A nanobody against an archaeal MoaD family protein

A phenylalanine on one of the target's strands presented its ring to the binder, with a methionine and a second phenylalanine extending the nonpolar surface and charged residues around the rim. The target was a MoaD family protein from Archaeoglobi, possibly a single domain of it, and the binder was a nanobody of 122 residues. All structures and all shifts in binding described here were computed, and none was checked by measurement.

Target sequence: MPRVKIKLFANLREIAGVKEDFVEAETLEEALREIIKKYPALEEKIFPDGELNKSLNIMVNGIHSELQKELREGDEIAIFPPVAGG

Starting nanobody: QVQLVESGGGVVQAGGSLRLSCAASGSTIVLYIMAWYRQAPGNVRRLVAAIMEDSGKTNYEDSVRGRFTISRDNAENTVSLQMNSLKPEDTAIYYCNVFYEYVGSTDIYRSWGQGTQVTVSS

The two are predicted to dock like this:
Amino acid sequence: MPRVKIKLFANLREIAGVKEDFVEAETLEEALREIIKKYPALEEKIFPDGELNKSLNIMVNGIHSELQKELREGDEIAIFPPVAGG
Amino acid sequence: QVQLVESGGGVVQAGGSLRLSCAASGSTIVLYIMAWYRQAPGNVRRLVAAIMEDSGKTNYEDSVRGRFTISRDNAENTVSLQMNSLKPEDTAIYYCNVFYEYVGSTDIYRSWGQGTQVTVSS
């Protein structure tokens, strides 16, 4: 399984208590589920009411990506809340 | 707000090269992602290339992979796009884009440049 880095920004960093961690996952959705297993408080921000928070910016190697995005070894996922100032 | 100043656009023959540059200035900031987007007439703005600030990891739209190179140059807070083997379909307004945080803030911001025209004639 690909080992990938998840980088957390802004309030997500505060909620998890770390700025980054590693997970093993084959898809973006799996990676999000794996980081939630490590830091359960993230679930409400990432999957409120069981569905992806479409206001989050979720990027794989700097590109906005869909949940089904296939991951490769060493990929970097950045997750941050809606940008301030519009 | 961070100010983005783009340069390097112009008119070039197919097969030619251009180098775009974008300098970010303003308050003390921490950059996360620096990118170039482009918008052809009648189309939505689309990502061309991105670079992760701390790791230097890059990504490219498939149509430009191998021809374009995004890089951060020696000057702080400057991103460049080297565009080689240009094709007429590369004609667009190119926009610099950054995601950043002010030092001491928890908020994430996004800024766009004003755009620079690239025209590739056949």

Residues are numbered sequentially along each chain, not by an antibody scheme. In the starting model, the target's central phenylalanine, F80, lay against binder I33 in CDR1 and F99 and I108 in CDR3. CDR2 covered the target loop from N61 to I63 and reached toward K7 and E76, while CDR3 also met R13, V83 and A84. Each variant was made from the incumbent, the best design at that point, and compared with it.

The first variant carried F99W in CDR3, and its predicted affinity was higher. The binder's phenylalanine had rested on target M59, F80 and V83. Tryptophan kept those partners and also reached N57, so the larger ring probably covered more of a nonpolar patch that had room for it. This variant became the incumbent.

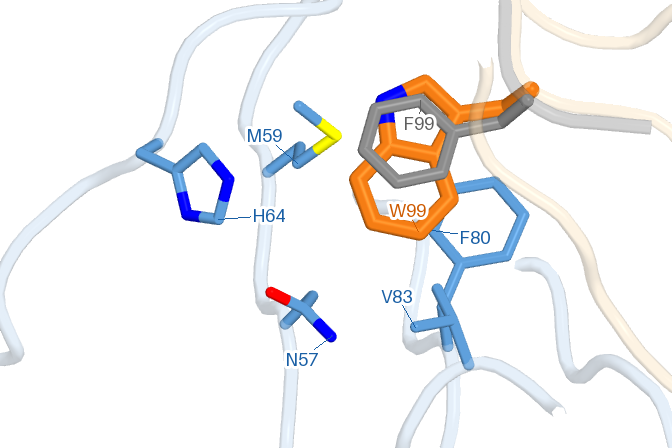
F99W, with the old side chain in gray, the new one in orange and target N57, M59, H64, F80 and V83 in blue. Here and below, any dashes link polar atoms that lie close in one sampled model; the description keeps to bonds found in a majority of the models.

T28N in CDR1 and R110M in CDR3 together gave a large predicted gain. Binder position 28 made no steady contact with either side chain. R110 had grazed target H64 and V83, and methionine grazed only V83. Elsewhere, binder E53 formed a salt bridge with target K7, and binder T106 made a backbone-to-backbone hydrogen bond with target N11. The benefit may have come from the loops settling differently, though neither change could be credited alone. Both were carried forward.

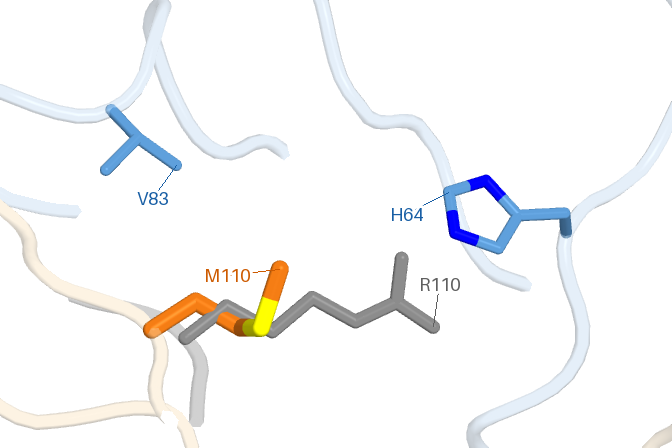
R110M beside target H64 and V83.

With E101F in CDR3, predicted affinity decreased sharply. The glutamate had formed a salt bridge with target R13 and a hydrogen bond to the backbone of A10. Phenylalanine could do neither and lay against target F9 instead. Binder Y32 picked up contacts with K7, A78 and E76, but the E53–K7 and T106–N11 links disappeared, as did the contact of binder I108 with P81. New nonpolar contact was apparently a poor exchange for a well-placed charge.

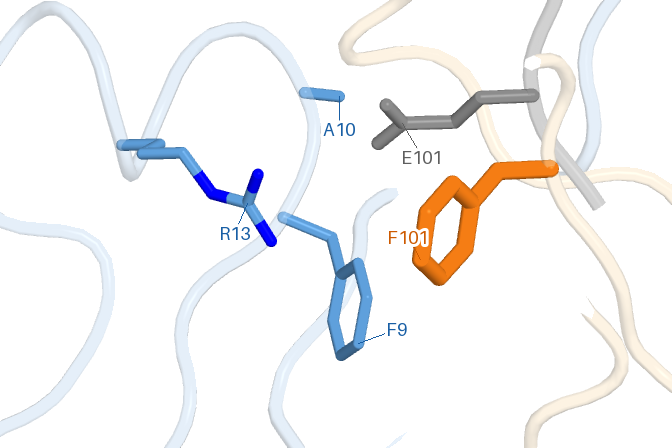
E101F with target F9, A10 and R13.

The A50S variant, altered in CDR2, was a much poorer predicted binder. Alanine had sat against target G62; serine stayed there and added a hydrogen bond to its backbone. The contacts alone did not explain the loss. Because glycine lets a partner approach the main chain closely, there may have been too little room for even one more atom.

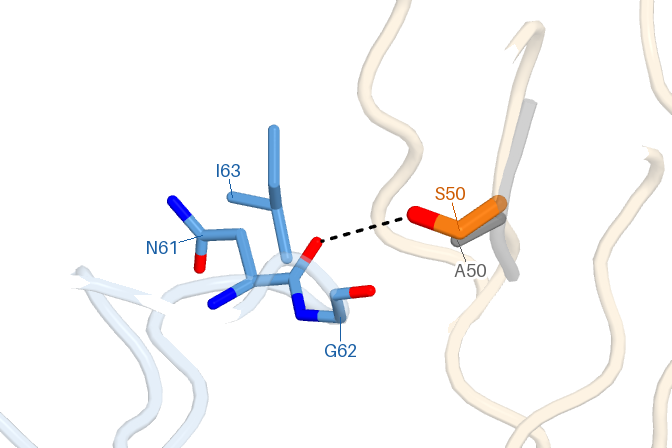
A50S against target N61, G62 and I63.

Combining E53M and K57A in CDR2 had a negative predicted effect. Methionine at binder position 53 gave up the salt bridge with target K7 and found no steady partner. The long K57 side chain had lain along target N61 and E76, which alanine hardly reached. A new contact between binder M52 and K7 evidently did not compensate, and the loss could not be divided between the two changes.

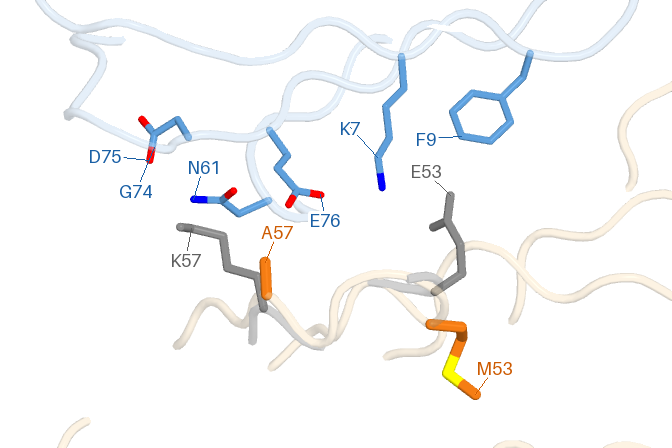
K57A and E53M near target K7, N61 and E76.

The next variant paired E53D with D54V, and predicted affinity was far lower. Both original CDR2 residues had formed salt bridges with target K7, and neither replacement made a steady contact. Valine removed a negative charge from the vicinity of target E20 and E76, but any relief seemed outweighed by leaving K7 without an acidic partner. In CDR3, the E101–A10 and T106–N11 hydrogen bonds were also lost.

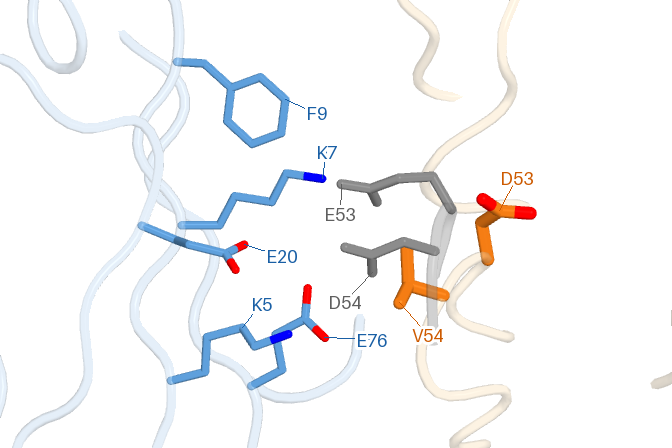
D54V and E53D near target K7, E20 and E76.

Y32A in CDR1 with N59D in CDR2 produced a better predicted binder. Alanine kept the tyrosine's contact with target F9 and also touched F80, perhaps because a small side chain let the loop approach more closely. Binder N59 had hydrogen-bonded to the backbone of target N61 and rested on I63. Aspartate lay against both residues and formed a salt bridge with R72, complementing a positive charge at the rim. Binder T106 now also nestled against N11, while the E53–K7 bridge lapsed. The variant became the incumbent with both changes.

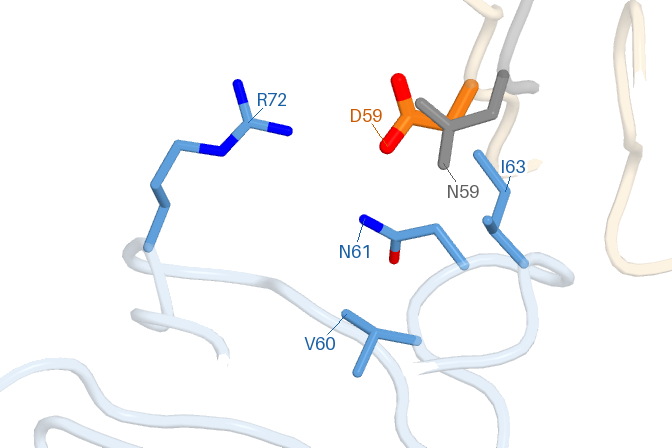
N59D among target V60, N61, I63 and R72.

A32Y, which restored the tyrosine, was then combined with M34R in CDR1, and the result was a predicted loss. Tyrosine touched target F9 and F80, as alanine had, and binder position 34 had no steady contact before or after. The visible cost lay in CDR3, where T106 lost both its hydrogen bond and its packing with target N11.

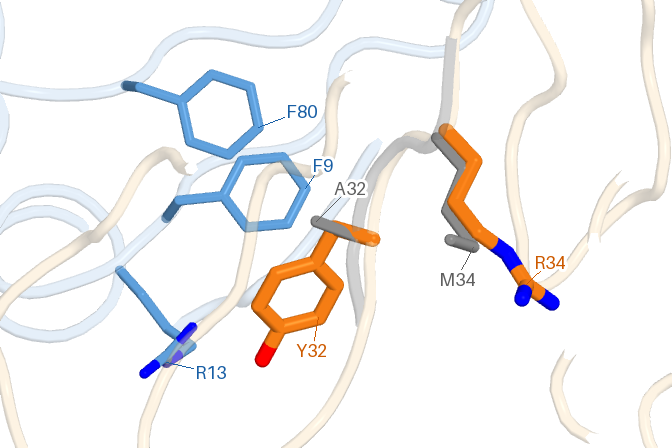
A32Y and M34R with target F9, R13 and F80.

M34R by itself left predicted affinity about the same, and the incumbent stayed. Neither side chain engaged the target, and new contacts from binder M52 to K7 and from binder D59 to N61 brought no clear benefit. This result pointed to the tyrosine as the likely cause of the preceding loss, and so to a preference for alanine at binder position 32.

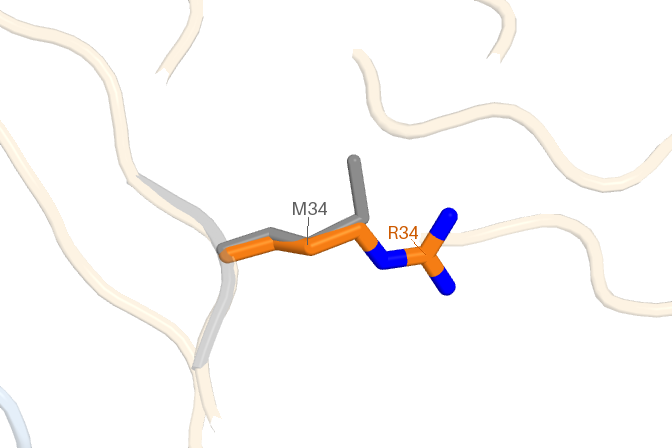
M34R, with no target residue near enough to be drawn.

For E101S, the predicted effect was strongly negative. Serine made no steady contact, giving up the salt bridge with target R13 and the hydrogen bond to A10, and binder T106 again parted from N11. Since a small polar residue and a large aromatic one had both fared badly, the glutamate's charge and reach seemed to be what this position needed.

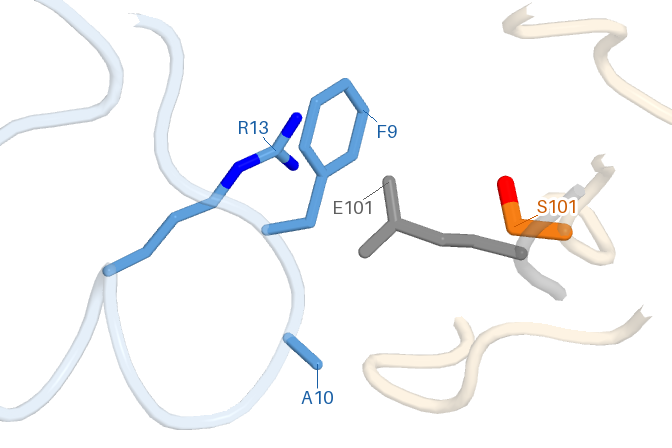
E101S with target F9, A10 and R13.

The E53S change was neutral in the prediction and was not kept. In this incumbent, binder E53 had no steady partner, and serine found none either. With D54 still available to pair with target K7, the neighboring acid appeared dispensable.

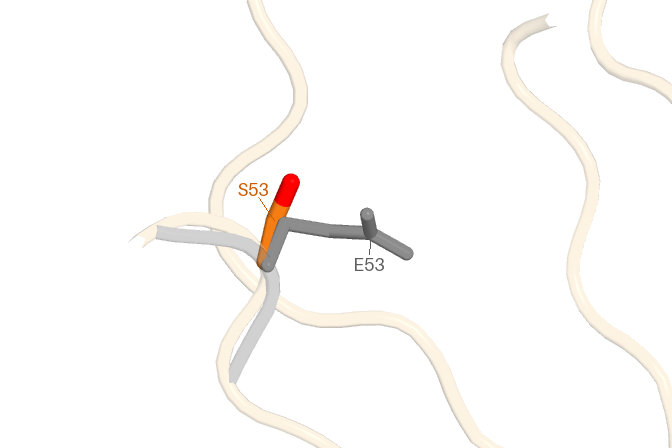
E53S, with no target residue close enough to show.

When A32Y was paired with Y102R in CDR3, predicted affinity decreased. Tyrosine at binder position 32 touched target F9 but lost the alanine's contact with F80, while position 102 made no steady contact in either form. Binder T106 left N11, and binder D54 came near the like charge of E76. Y102R may have contributed, but both variants that restored Y32 had now lost the T106 contacts, suggesting that the ring disturbed the seating of CDR3.

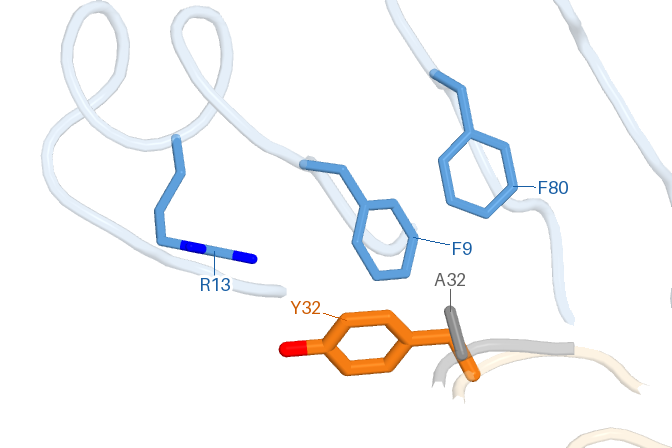
A32Y with target F9, R13 and F80.

V103A made no appreciable difference to predicted affinity, so the incumbent was retained. Neither valine nor alanine had a steady target contact. Although it lay in CDR3, close in sequence to E101, this side chain seemed to contribute little to the interface.

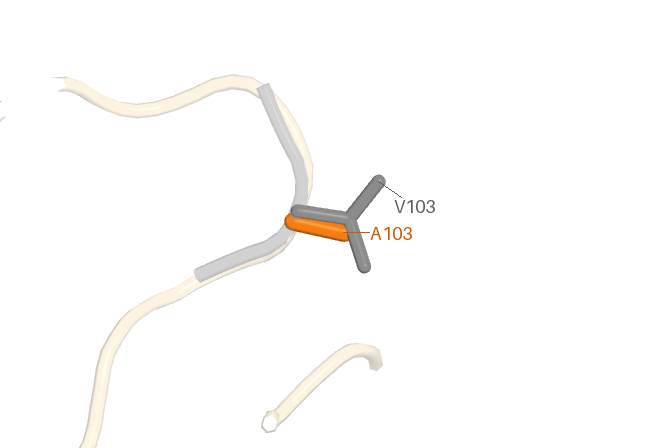
V103A, with no target residue within drawing range.

A50V brought a large predicted loss. Valine lay against target G62 just as alanine had, so the contacts offered no direct explanation. Read alongside A50S, however, the result suggested a limit on size: a polar and a nonpolar enlargement were both penalized, as expected if the alanine methyl group already filled the space over the glycine.

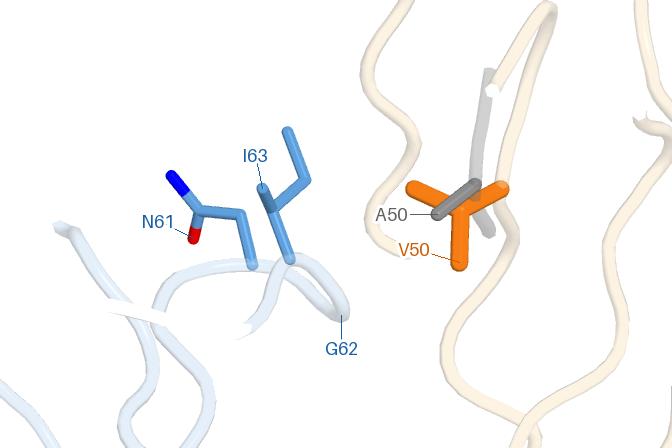
A50V against target N61, G62 and I63.

The variant with W99Q and E101I was a far poorer predicted binder. It could not be placed on the target with confidence, so no new contacts could be assigned. The changes removed both the ring that had covered target N57, M59, F80 and V83 and the carboxylate that had held R13 and A10. Losing both probably left CDR3 with too little purchase, although their separate shares were unknown.

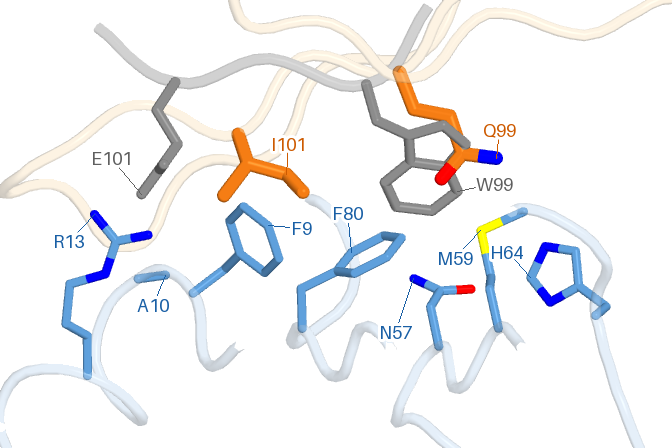
W99Q and E101I with target A10, R13, N57, M59 and F80.

With E101S and Y102R together, predicted affinity was much lower. Neither new side chain touched the target steadily, and the glutamate's links to R13 and A10 were gone. Binder T106 shifted from target N11 to A10, and binder D54 again approached E76. E101S alone had already caused a large predicted loss, and the arginine did not rescue it.

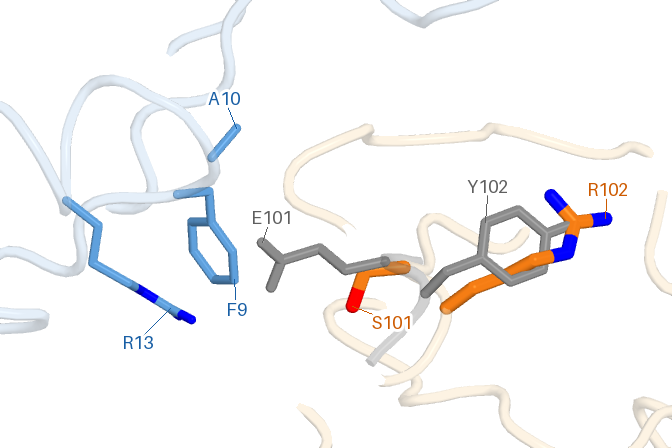
E101S and Y102R near target F9, A10 and R13.

I108K, further along CDR3, had a strongly negative predicted effect. Isoleucine had fitted against target F80 and P81 while its backbone hydrogen-bonded to that of A84. Lysine kept only the contact with F80, and the T106–N11 hydrogen bond was lost as well. A flexible, charged side chain appeared ill suited to this nonpolar surface.

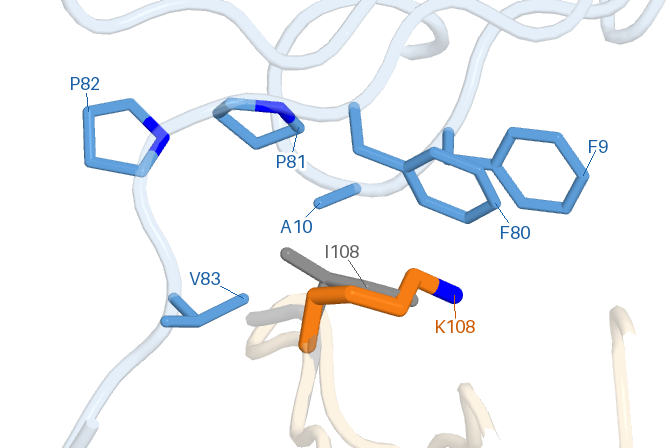
I108K with target F80, P81, P82 and V83.

Predicted affinity also decreased with I108F and Y109R. Phenylalanine met target F9 and F80 but gave up P81 and the backbone hydrogen bond with A84. Binder Y109 had rested on A84, which arginine only brushed. The A32–F80 contact and the T106–N11 hydrogen bond disappeared too. The ring may have displaced the loop, though its effect was not separated from that of the arginine.

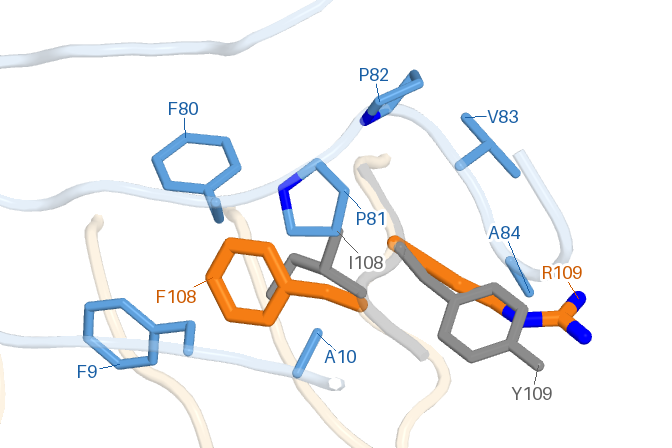
I108F and Y109R with target F9, F80, P81 and A84.

I108Y on its own gave a large predicted loss. Tyrosine touched target F9 and F80 and preserved the backbone hydrogen bond with A84, yet it lost P81. Binder E101 no longer hydrogen-bonded to A10, and T106 left N11. Binder D59 gained a hydrogen bond to N61, but binder R65 came near the like charge of target R72. Every replacement of I108 had thus broken the P81 contact and the T106–N11 hydrogen bond, suggesting that the branched shape of isoleucine helped position the loop.

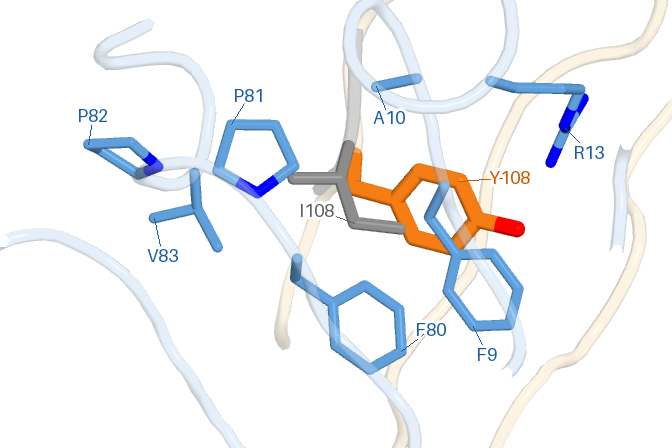
I108Y with target F9, A10, F80 and P81.

The best design overall carried T28N, Y32A, N59D, F99W and R110M. It was a far better predicted binder than the starting nanobody, and its interface was modelled with confidence.

Final nanobody: QVQLVESGGGVVQAGGSLRLSCAASGSNIVLAIMAWYRQAPGNVRRLVAAIMEDSGKTDYEDSVRGRFTISRDNAENTVSLQMNSLKPEDTAIYYCNVWYEYVGSTDIYMSWGQGTQVTVSS

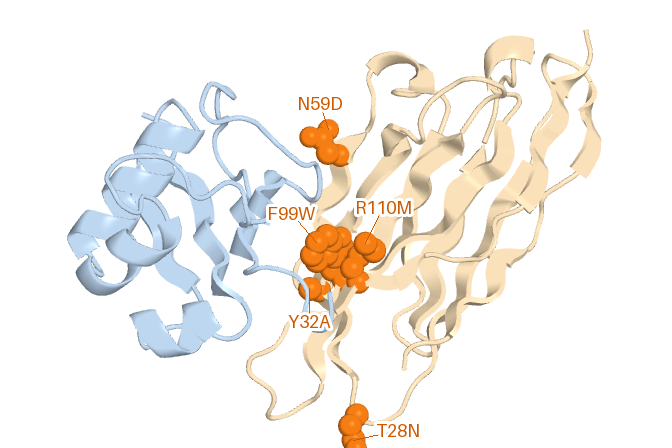
The final complex, with the target in pale blue, the binder in pale orange and side chains that differ from the start as orange spheres.

The predictions favored a nonpolar center with matched charges at its rim. The center consisted of a large aromatic residue, binder W99, over target M59, F80 and V83, and a branched aliphatic one, binder I108, against F80 and P81, with I33 also resting on F80. Alanine was preferred at binder position 50, over target G62, and probably at position 32, beside F9. At the rim, the clearest preference was for glutamate at binder position 101, facing R13 and the backbone of A10. Aspartates at binder positions 54 and 59 matched target K7 and R72, and K57 lay along N61 and E76, although these three were changed only in combinations.

The predictions also favored keeping the backbone hydrogen bonds from binder T106 to target N11 and from I108 to A84, whereas the single changes at binder positions 34, 53 and 103 mattered little. The changes to avoid were enlarging A50, removing the charge of E101, leaving target K7 without an acidic partner, restoring a bulky residue at binder position 32, and replacing I108 with a charged or aromatic side chain.